Biochemist: The site on this bacterial YCII-related domain-containing protein is helical, with alanines and prolines among larger nonpolar and polar side chains. How does a 75-residue minibinder cover the greasy parts while satisfying the polar ones?

The target reads: MFVVLIHYTKPLAEVDLHKPAHSAYLDQFYANKTMIVSGRRVDGRGGVLIANIASRAELDKLIASDPYKLNGVAEYEVIDFHPGKYAQEFGAFIHATPVINELRPDTPIPGGDVGTTSR

The starting binder reads: SAEERIRRIIEIASRLFERDVQHMKKPQSKEVLRRVVESFFAGLARKVRELLKDPSEILAIVDRFQREALELVDQ

Modelled complex:
Amino acid sequence: MFVVLIHYTKPLAEVDLHKPAHSAYLDQFYANKTMIVSGRRVDGRGGVLIANIASRAELDKLIASDPYKLNGVAEYEVIDFHPGKYAQEFGAFIHATPVINELRPDTPIPGGDVGTTSR
Amino acid sequence: SAEERIRRIIEIASRLFERDVQHMKKPQSKEVLRRVVESFFAGLARKVRELLKDPSEILAIVDRFQREALELVDQ
């Protein structure tokens, strides 16, 4: 699972020219649960994406077509992590990636129940 | 006028977006690009309806740019 930090490299007025296209682009990845959440950073200097995508190579393809990237108004920092613990409702996003193979206390992946020695 | 200003904004936004579609073709499938095009122009159409009492002429312009963008996807 990936956390992506977006760092704006242009003034906000220039970045915002591309915001409608960026939003339309990201909308496609919410429909298939690839994009979990995205938002502008509170400091206004960029954004955050949390994505559940199969590989870094697939994430790099997503980033490469982002209108912010295409127009040179942002740079990206990627953190790859294993979701070790999560709220129960978040399990719907875990199923969509290879990292779902990890057993979770609250949401057993391969058909088992929580709280016993069963798998 | 307000309508002329809105028309210019729609034209600029649409032309910038068409440039983005051309660059997206390399890493993205045609299916993804069609949905991005549809989402972008649905957003523009919704905004035009909110801003104009009689949006019909500007909505026709939005439709034309959407068709052009979809043609770019299919190339």
């Amino acid at each position: 699972m990936f956390v992506v930090l977006i760092h704006y490299t242009k003034p906000l007025a220039e970045v915002d020219l591309h915001k409608p296209a960026h939003s339309a682009y990201l909308d496609q990845f919410y429909a298939n649960k690839t994009m979990i959440v995205s938002g502008r950073r509170v400091d206004g200097r960029g954004g955050v994406l949390i994505a559940n995508i199969a590989s870094r190579a697939e994430l790099d393809k997503l980033i490469a077509s982002d209108p912010y990237k295409l127009n040179g108004v942002a740079e990206y920092e990627v953190i790859d992590f294993h979701p070790g613990k999560y709220a129960q409702e978040f399990g719907a996003f875990i199923h969509a990636t290879p990292v779902i193979n990890e057993l979770r206390p609250d949401t057993p992946i391969p058909g088992g129940d929580v709280g016993t020695t069963s798998r | 006028s307000a309508e002329e200003r809105i028309r210019r904004i729609i034209e600029i936004a649409s032309r910038l977006f068409e440039r983005d579609v051309q660059h997206m073709k390399k890493p993205q499938s045609k299916e993804v690009l069609r949905r991005v095009v549809e989402s972008f122009f649905a957003g523009l159409a919704r905004k035009v309806r909110e801003l104009l009492k009689d949006p019909s002429e500007i909505l026709a312009i939005v439709d034309r740019f959407q068709r052009e963008a979809l043609e770019l996807v299919d190339q």

Structural biologist: The structures and binding effects here are all model predictions, so experiments might show otherwise.

Biochemist: Would changing the binder's arginine 19 to glycine and aspartate 20 to glutamate likely compromise its hold?

Structural biologist: Yes, that is the prediction. Both original residues hydrogen-bond to target Asn71, and Asp20 also rests against target Pro67 and Leu70. The mutant cannot be placed reliably, so its contacts are unknown.

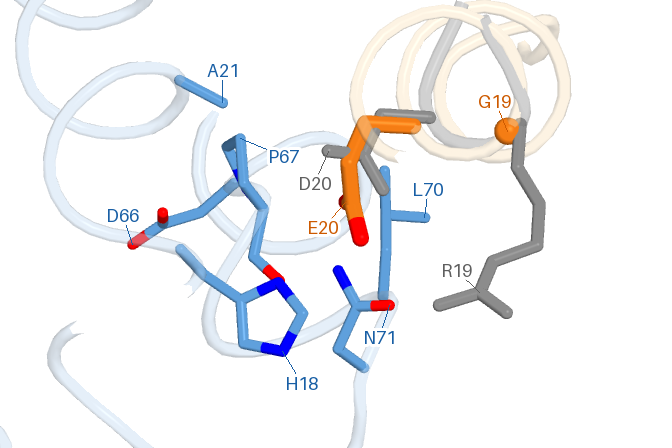
Arginine 19 to glycine and aspartate 20 to glutamate, old side chains gray and new orange, with target Pro67, Leu70 and Asn71 in blue. These views use one predicted model apiece and draw its polar contacts as dashes; the text follows the consensus of the predictions, so the two can differ.

Biochemist: Do aspartate 20 to glutamate and proline 27 to phenylalanine favour or disfavour binding?

Structural biologist: They disfavour predicted binding, leaving no dependable pose. Binder Pro27 only grazes target Ser65. Both mutants so far lengthen Asp20, which may misplace its carboxylate.

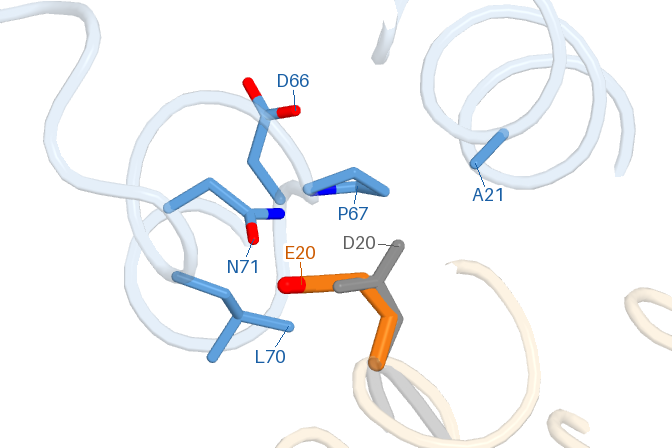
Aspartate 20 to glutamate, near target Pro67, Leu70 and Asn71.

Biochemist: Would arginine 35 to glutamate with phenylalanine 40 to valine be a gain or a loss?

Structural biologist: A predicted loss. On the binder's second helix, Arg35 makes a backbone hydrogen bond to target Gln28, while Phe40 covers target Pro20, Ala21 and Ala24. Valine may be too short for that patch, though the new arrangement is uncertain.

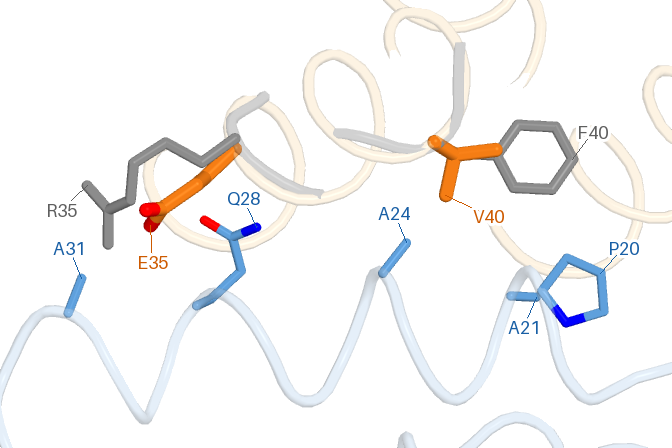
Arginine 35 to glutamate and phenylalanine 40 to valine, near target Pro20, Ala21 and Gln28.

Biochemist: Will the target be bound less tightly after proline 27 to glycine, valine 36 to isoleucine and arginine 46 to glutamate?

Structural biologist: Yes, less tightly in the model, with no settled pose. Binder Val36 nestles against target Ala24, Tyr25 and Gln28, while Arg46 has no steady partner. Isoleucine might crowd that spot, or glycine loosen the first helix.

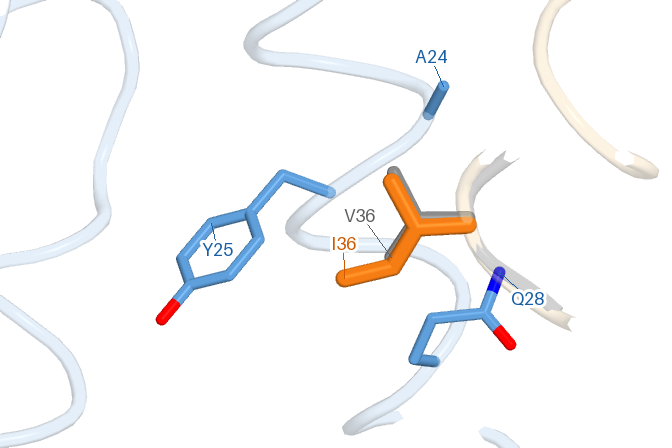
Valine 36 to isoleucine, near target Ala24, Tyr25 and Gln28.

Biochemist: Do proline 27 to valine and glycine 43 to tryptophan give better affinity than the incumbent, still our starting design?

Structural biologist: Yes, far better predicted affinity, making this the incumbent. Two nearly idle binder positions now engage, Val27 against target Lys61 and Trp43 against target Pro20. Both plausibly bury more nonpolar surface, but their contributions cannot be separated.

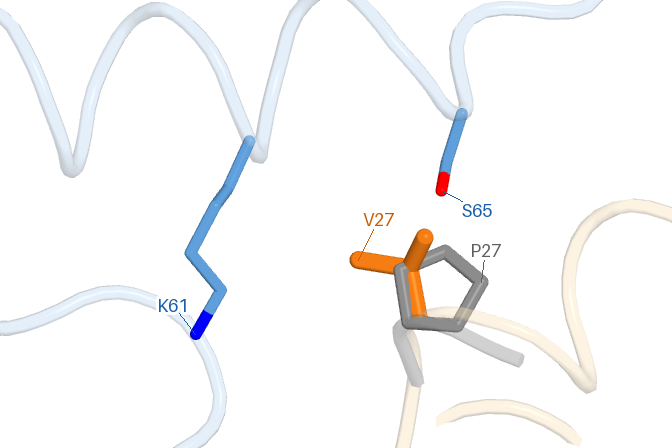
Proline 27 to valine, near target Lys61 and Ser65.

Biochemist: Is it true that glutamate 31 to leucine with arginine 35 to glutamine would leave binding unaffected?

Structural biologist: No, computed binding drops. Binder position 31 finds no lasting partner either way. Gln35 keeps the backbone hydrogen bond to target Gln28 but loses arginine's packing there. The binder shifts, its Asp20 gaining target His18 and Ala21 but leaving Pro67, and its Phe40 leaving target Ala21.

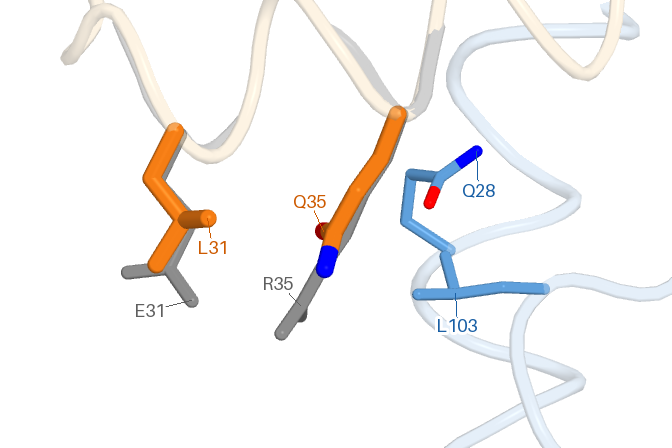
Glutamate 31 to leucine and arginine 35 to glutamine, near target Gln28 and Leu103.

Biochemist: Would valine 36 to tyrosine and phenylalanine 40 to tryptophan likely compromise the hold?

Structural biologist: Yes, severely, according to the prediction. Binder Val36 and Phe40 lie against the target helix bearing Ala21 and Ala24. Larger side chains may not fit, though no trustworthy pose confirms this.

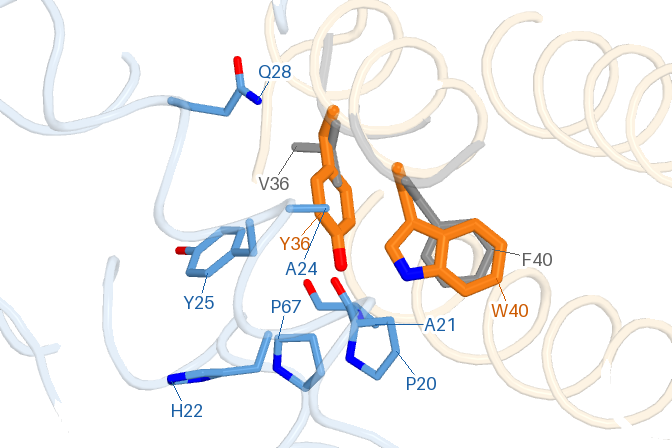
Valine 36 to tyrosine and phenylalanine 40 to tryptophan, near target Pro20, Ala21, Ala24 and Tyr25.

Biochemist: Comment on whether leucine 16 to isoleucine with valine 27 to glycine favours binding.

Structural biologist: It strongly disfavours modelled binding, and the placement becomes unclear. Binder Leu16 touches target His18, and binder Val27 touches target Lys61. Glycine has no side chain to offer that lysine, which may contribute.

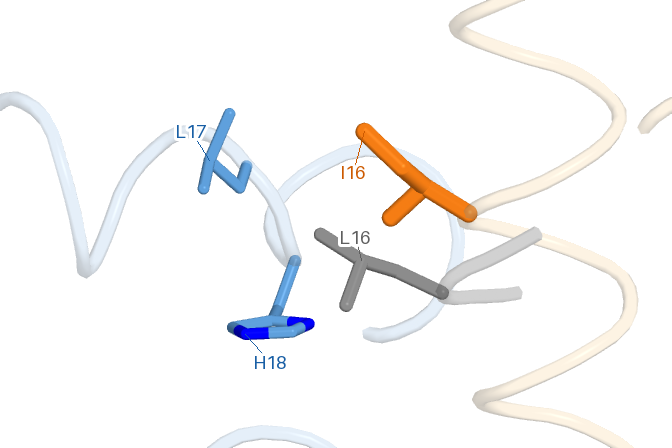
Leucine 16 to isoleucine, near target Leu17 and His18.

Biochemist: Would leucine 16 to aspartate with phenylalanine 40 to valine be a gain or a loss?

Structural biologist: A large predicted loss, without a reliable pose. A charge replaces the leucine beside target His18, and the ring over target Pro20 and Ala21 disappears. Either could cost nonpolar packing.

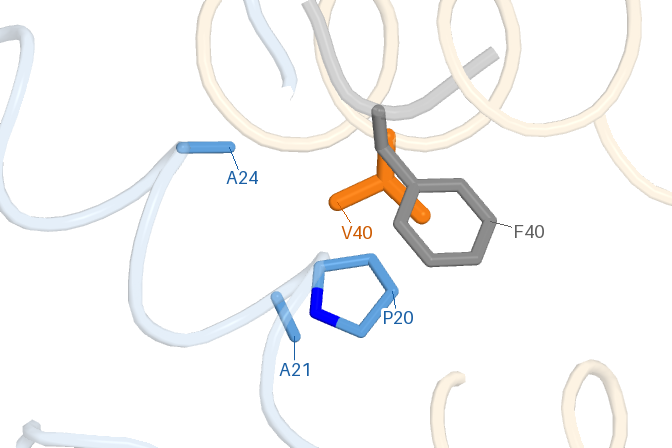
Phenylalanine 40 to valine, near target Pro20, Ala21 and Ala24.

Biochemist: Will the target be held less tightly after aspartate 20 to methionine, serine 29 to aspartate and phenylalanine 40 to tyrosine?

Structural biologist: Yes, much less tightly, the model suggests. Methionine cannot reproduce aspartate's hydrogen bond to target Asn71. Binder Ser29 has no steady contact to lose, and tyrosine retains a ring for target Pro20 and Ala21, but the mutant's contacts are unresolved.

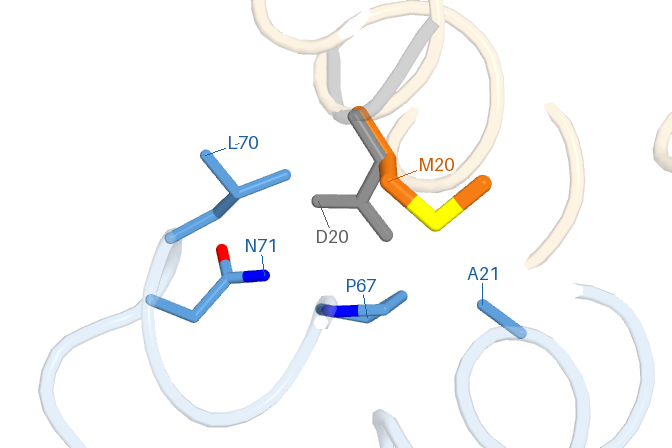
Aspartate 20 to methionine, near target Pro67, Leu70 and Asn71.

Biochemist: Do phenylalanine 40 to leucine and arginine 49 to glutamine improve on the incumbent's affinity?

Structural biologist: No, expected affinity is far poorer, and no clear pose emerges. Binder Arg49 makes no lasting contact, so I suspect leucine is a poor replacement for a flat ring over target Pro20 and Ala21.

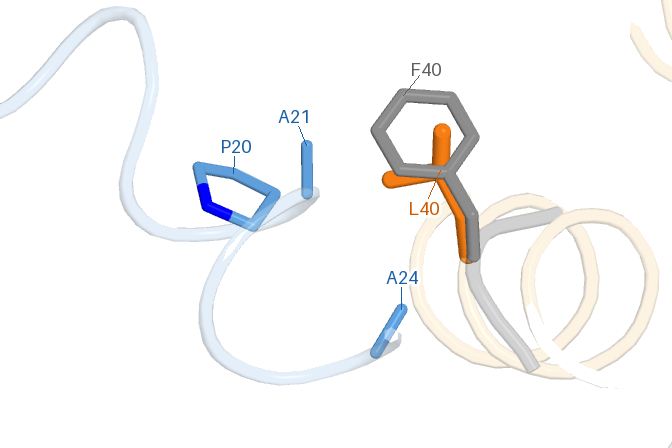
Phenylalanine 40 to leucine, near target Pro20, Ala21 and Ala24.

Biochemist: Is it true that methionine 24 to glutamine with glutamate 38 to tyrosine leaves binding unaffected?

Structural biologist: No, predicted binding falls sharply. Binder Met24 sits among target Tyr25, Pro67 and Leu70, whereas binder Glu38 has no regular partner. The new pose is uncertain, but an amide probably suits that greasy cluster badly.

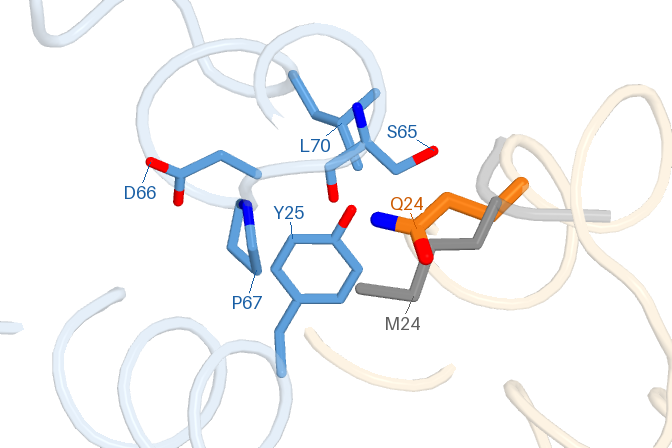
Methionine 24 to glutamine, near target Tyr25, Pro67 and Leu70.

Biochemist: Would glutamine 28 to leucine and glutamate 31 to alanine likely compromise the hold?

Structural biologist: Unlikely; the modelled hold tightens, and this mutant becomes the incumbent. Binder loop position 28 gives up hydrogen bonds to target Tyr25 and Ser65 but still leans on the serine, and Ala31 newly meets target Leu103. The binder shifts, its Val27 and Ser29 making backbone hydrogen bonds to target Asn101 as its Met24 leaves target Leu70. The gains apparently outweigh the losses.

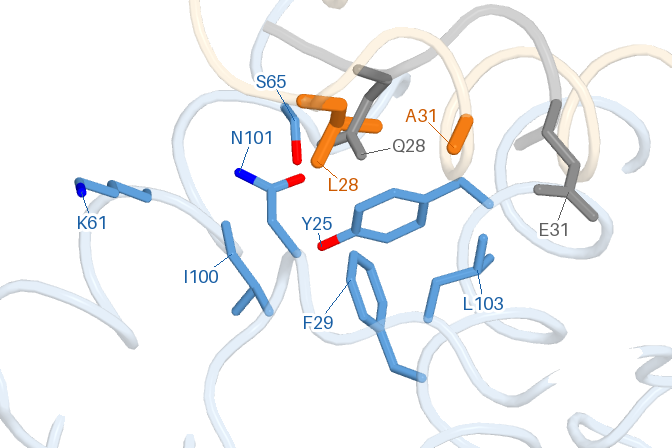
Glutamine 28 to leucine and glutamate 31 to alanine, near target Tyr25, Ser65, Asn101 and Leu103.

Biochemist: Do phenylalanine 17 to isoleucine, arginine 35 to asparagine and arginine 46 to glutamate favour or disfavour binding?

Structural biologist: They heavily disfavour computed binding. Binder Phe17 presses on target Ala21, which isoleucine only brushes. Binder Arg35 engages target Gln28, Leu103 and the Arg104 backbone, whereas asparagine scarcely reaches Gln28. Position 46 loses a faint touch on target Gly111, and the shifted binder loses its backbone bonds to target Asn101. Shorter side chains at 17 and 35 may be responsible.

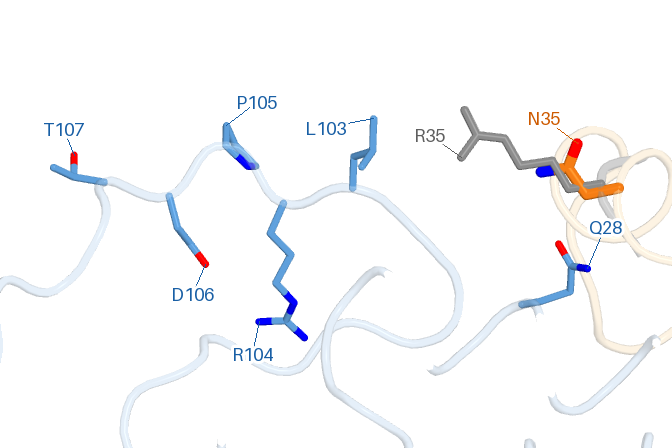
Arginine 35 to asparagine, near target Gln28, Leu103 and Arg104.

Biochemist: Would serine 29 to aspartate, valine 32 to alanine and phenylalanine 40 to tyrosine be a gain or a loss?

Structural biologist: A predicted gain, and all three substitutions are kept. Binder positions 27, 29 and 32 release target Asn101, while Ala32 stays against target Gln28 and Tyr40 over target Pro20 and Ala21. The binder resettles, perhaps helped by the smaller alanine: its His23 gains a backbone hydrogen bond to target Ser65, its Val27 reaches target Phe29, and its Leu28 trades target Ser65 for Tyr25. Asp29 and Tyr40 also appear in the Met20 mutant, which casts suspicion on that methionine, although the backgrounds differ.

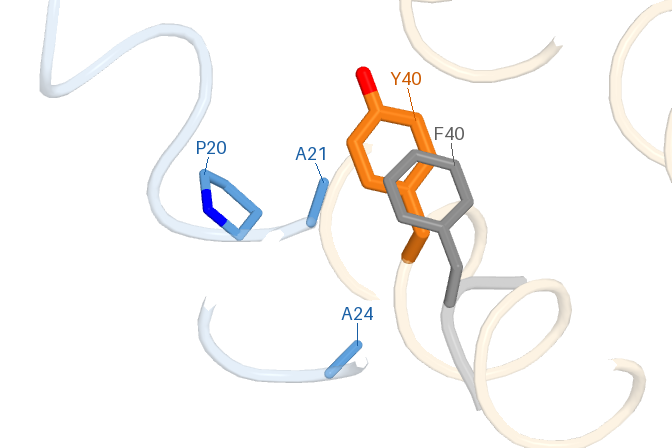
Phenylalanine 40 to tyrosine, near target Pro20, Ala21 and Ala24.

Biochemist: Will the target be bound less tightly after leucine 16 to isoleucine, serine 39 to arginine and glutamine 66 to glutamate?

Structural biologist: No, about equally tightly by prediction, so the incumbent stays. Binder Ser39 merely skims target Ala24, while arginine forms a salt bridge with target Asp27. However, Ile16 loses most of leucine's contact with target His18, so the effects may cancel. Binder position 66 remains unengaged.

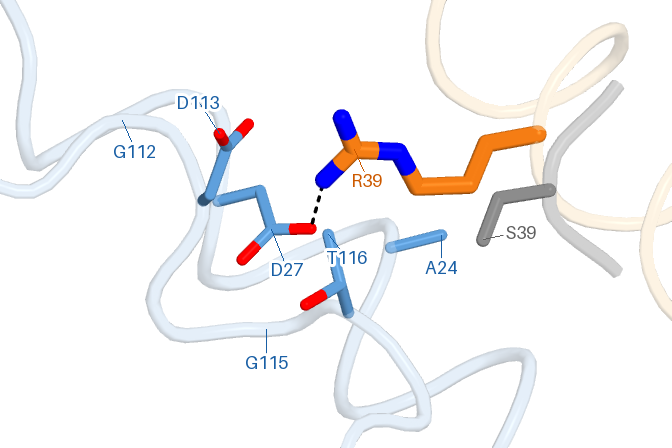
Serine 39 to arginine, near target Ala24 and Asp27.

Biochemist: Which design is best overall?

Structural biologist: The incumbent, carrying Val27, Leu28, Asp29, Ala31, Ala32, Tyr40 and Trp43. It is predicted to bind far better than the start, with a confidently modelled interface.

Its sequence is: SAEERIRRIIEIASRLFERDVQHMKKVLDKAALRRVVESYFAWLARKVRELLKDPSEILAIVDRFQREALELVDQ

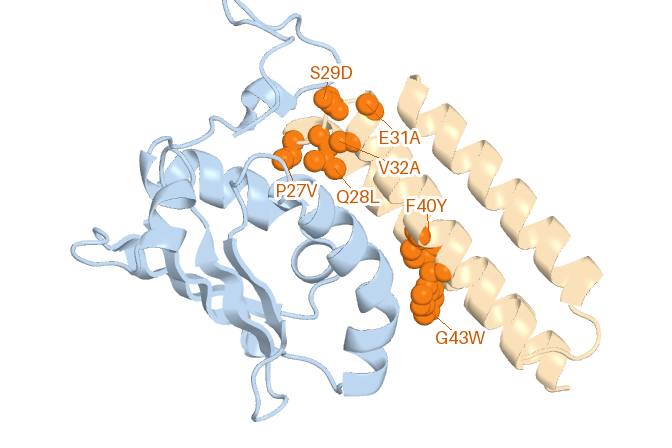
The final complex, target pale blue and binder pale orange, with substituted side chains as orange spheres.

Biochemist: What does this target want from a binder?

Structural biologist: The predictions favour aromatic rings at binder positions 17, 40 and 43 over target Pro20 and Ala21. They favour nonpolar Met24, Val27 and Leu28 around target Tyr25, Phe29 and Pro67, and Leu16 against target His18. Compact side chains at 32 and 36 and a long arginine at 35 suit target Gln28, while Asp20 supplies the hydrogen bond to target Asn71.

They argue against replacing binder Asp20, making 24 polar, putting glycine at 27, shortening 35, enlarging 36 or removing the ring at 40. Every mutant combines substitutions, so each single-position preference remains an inference.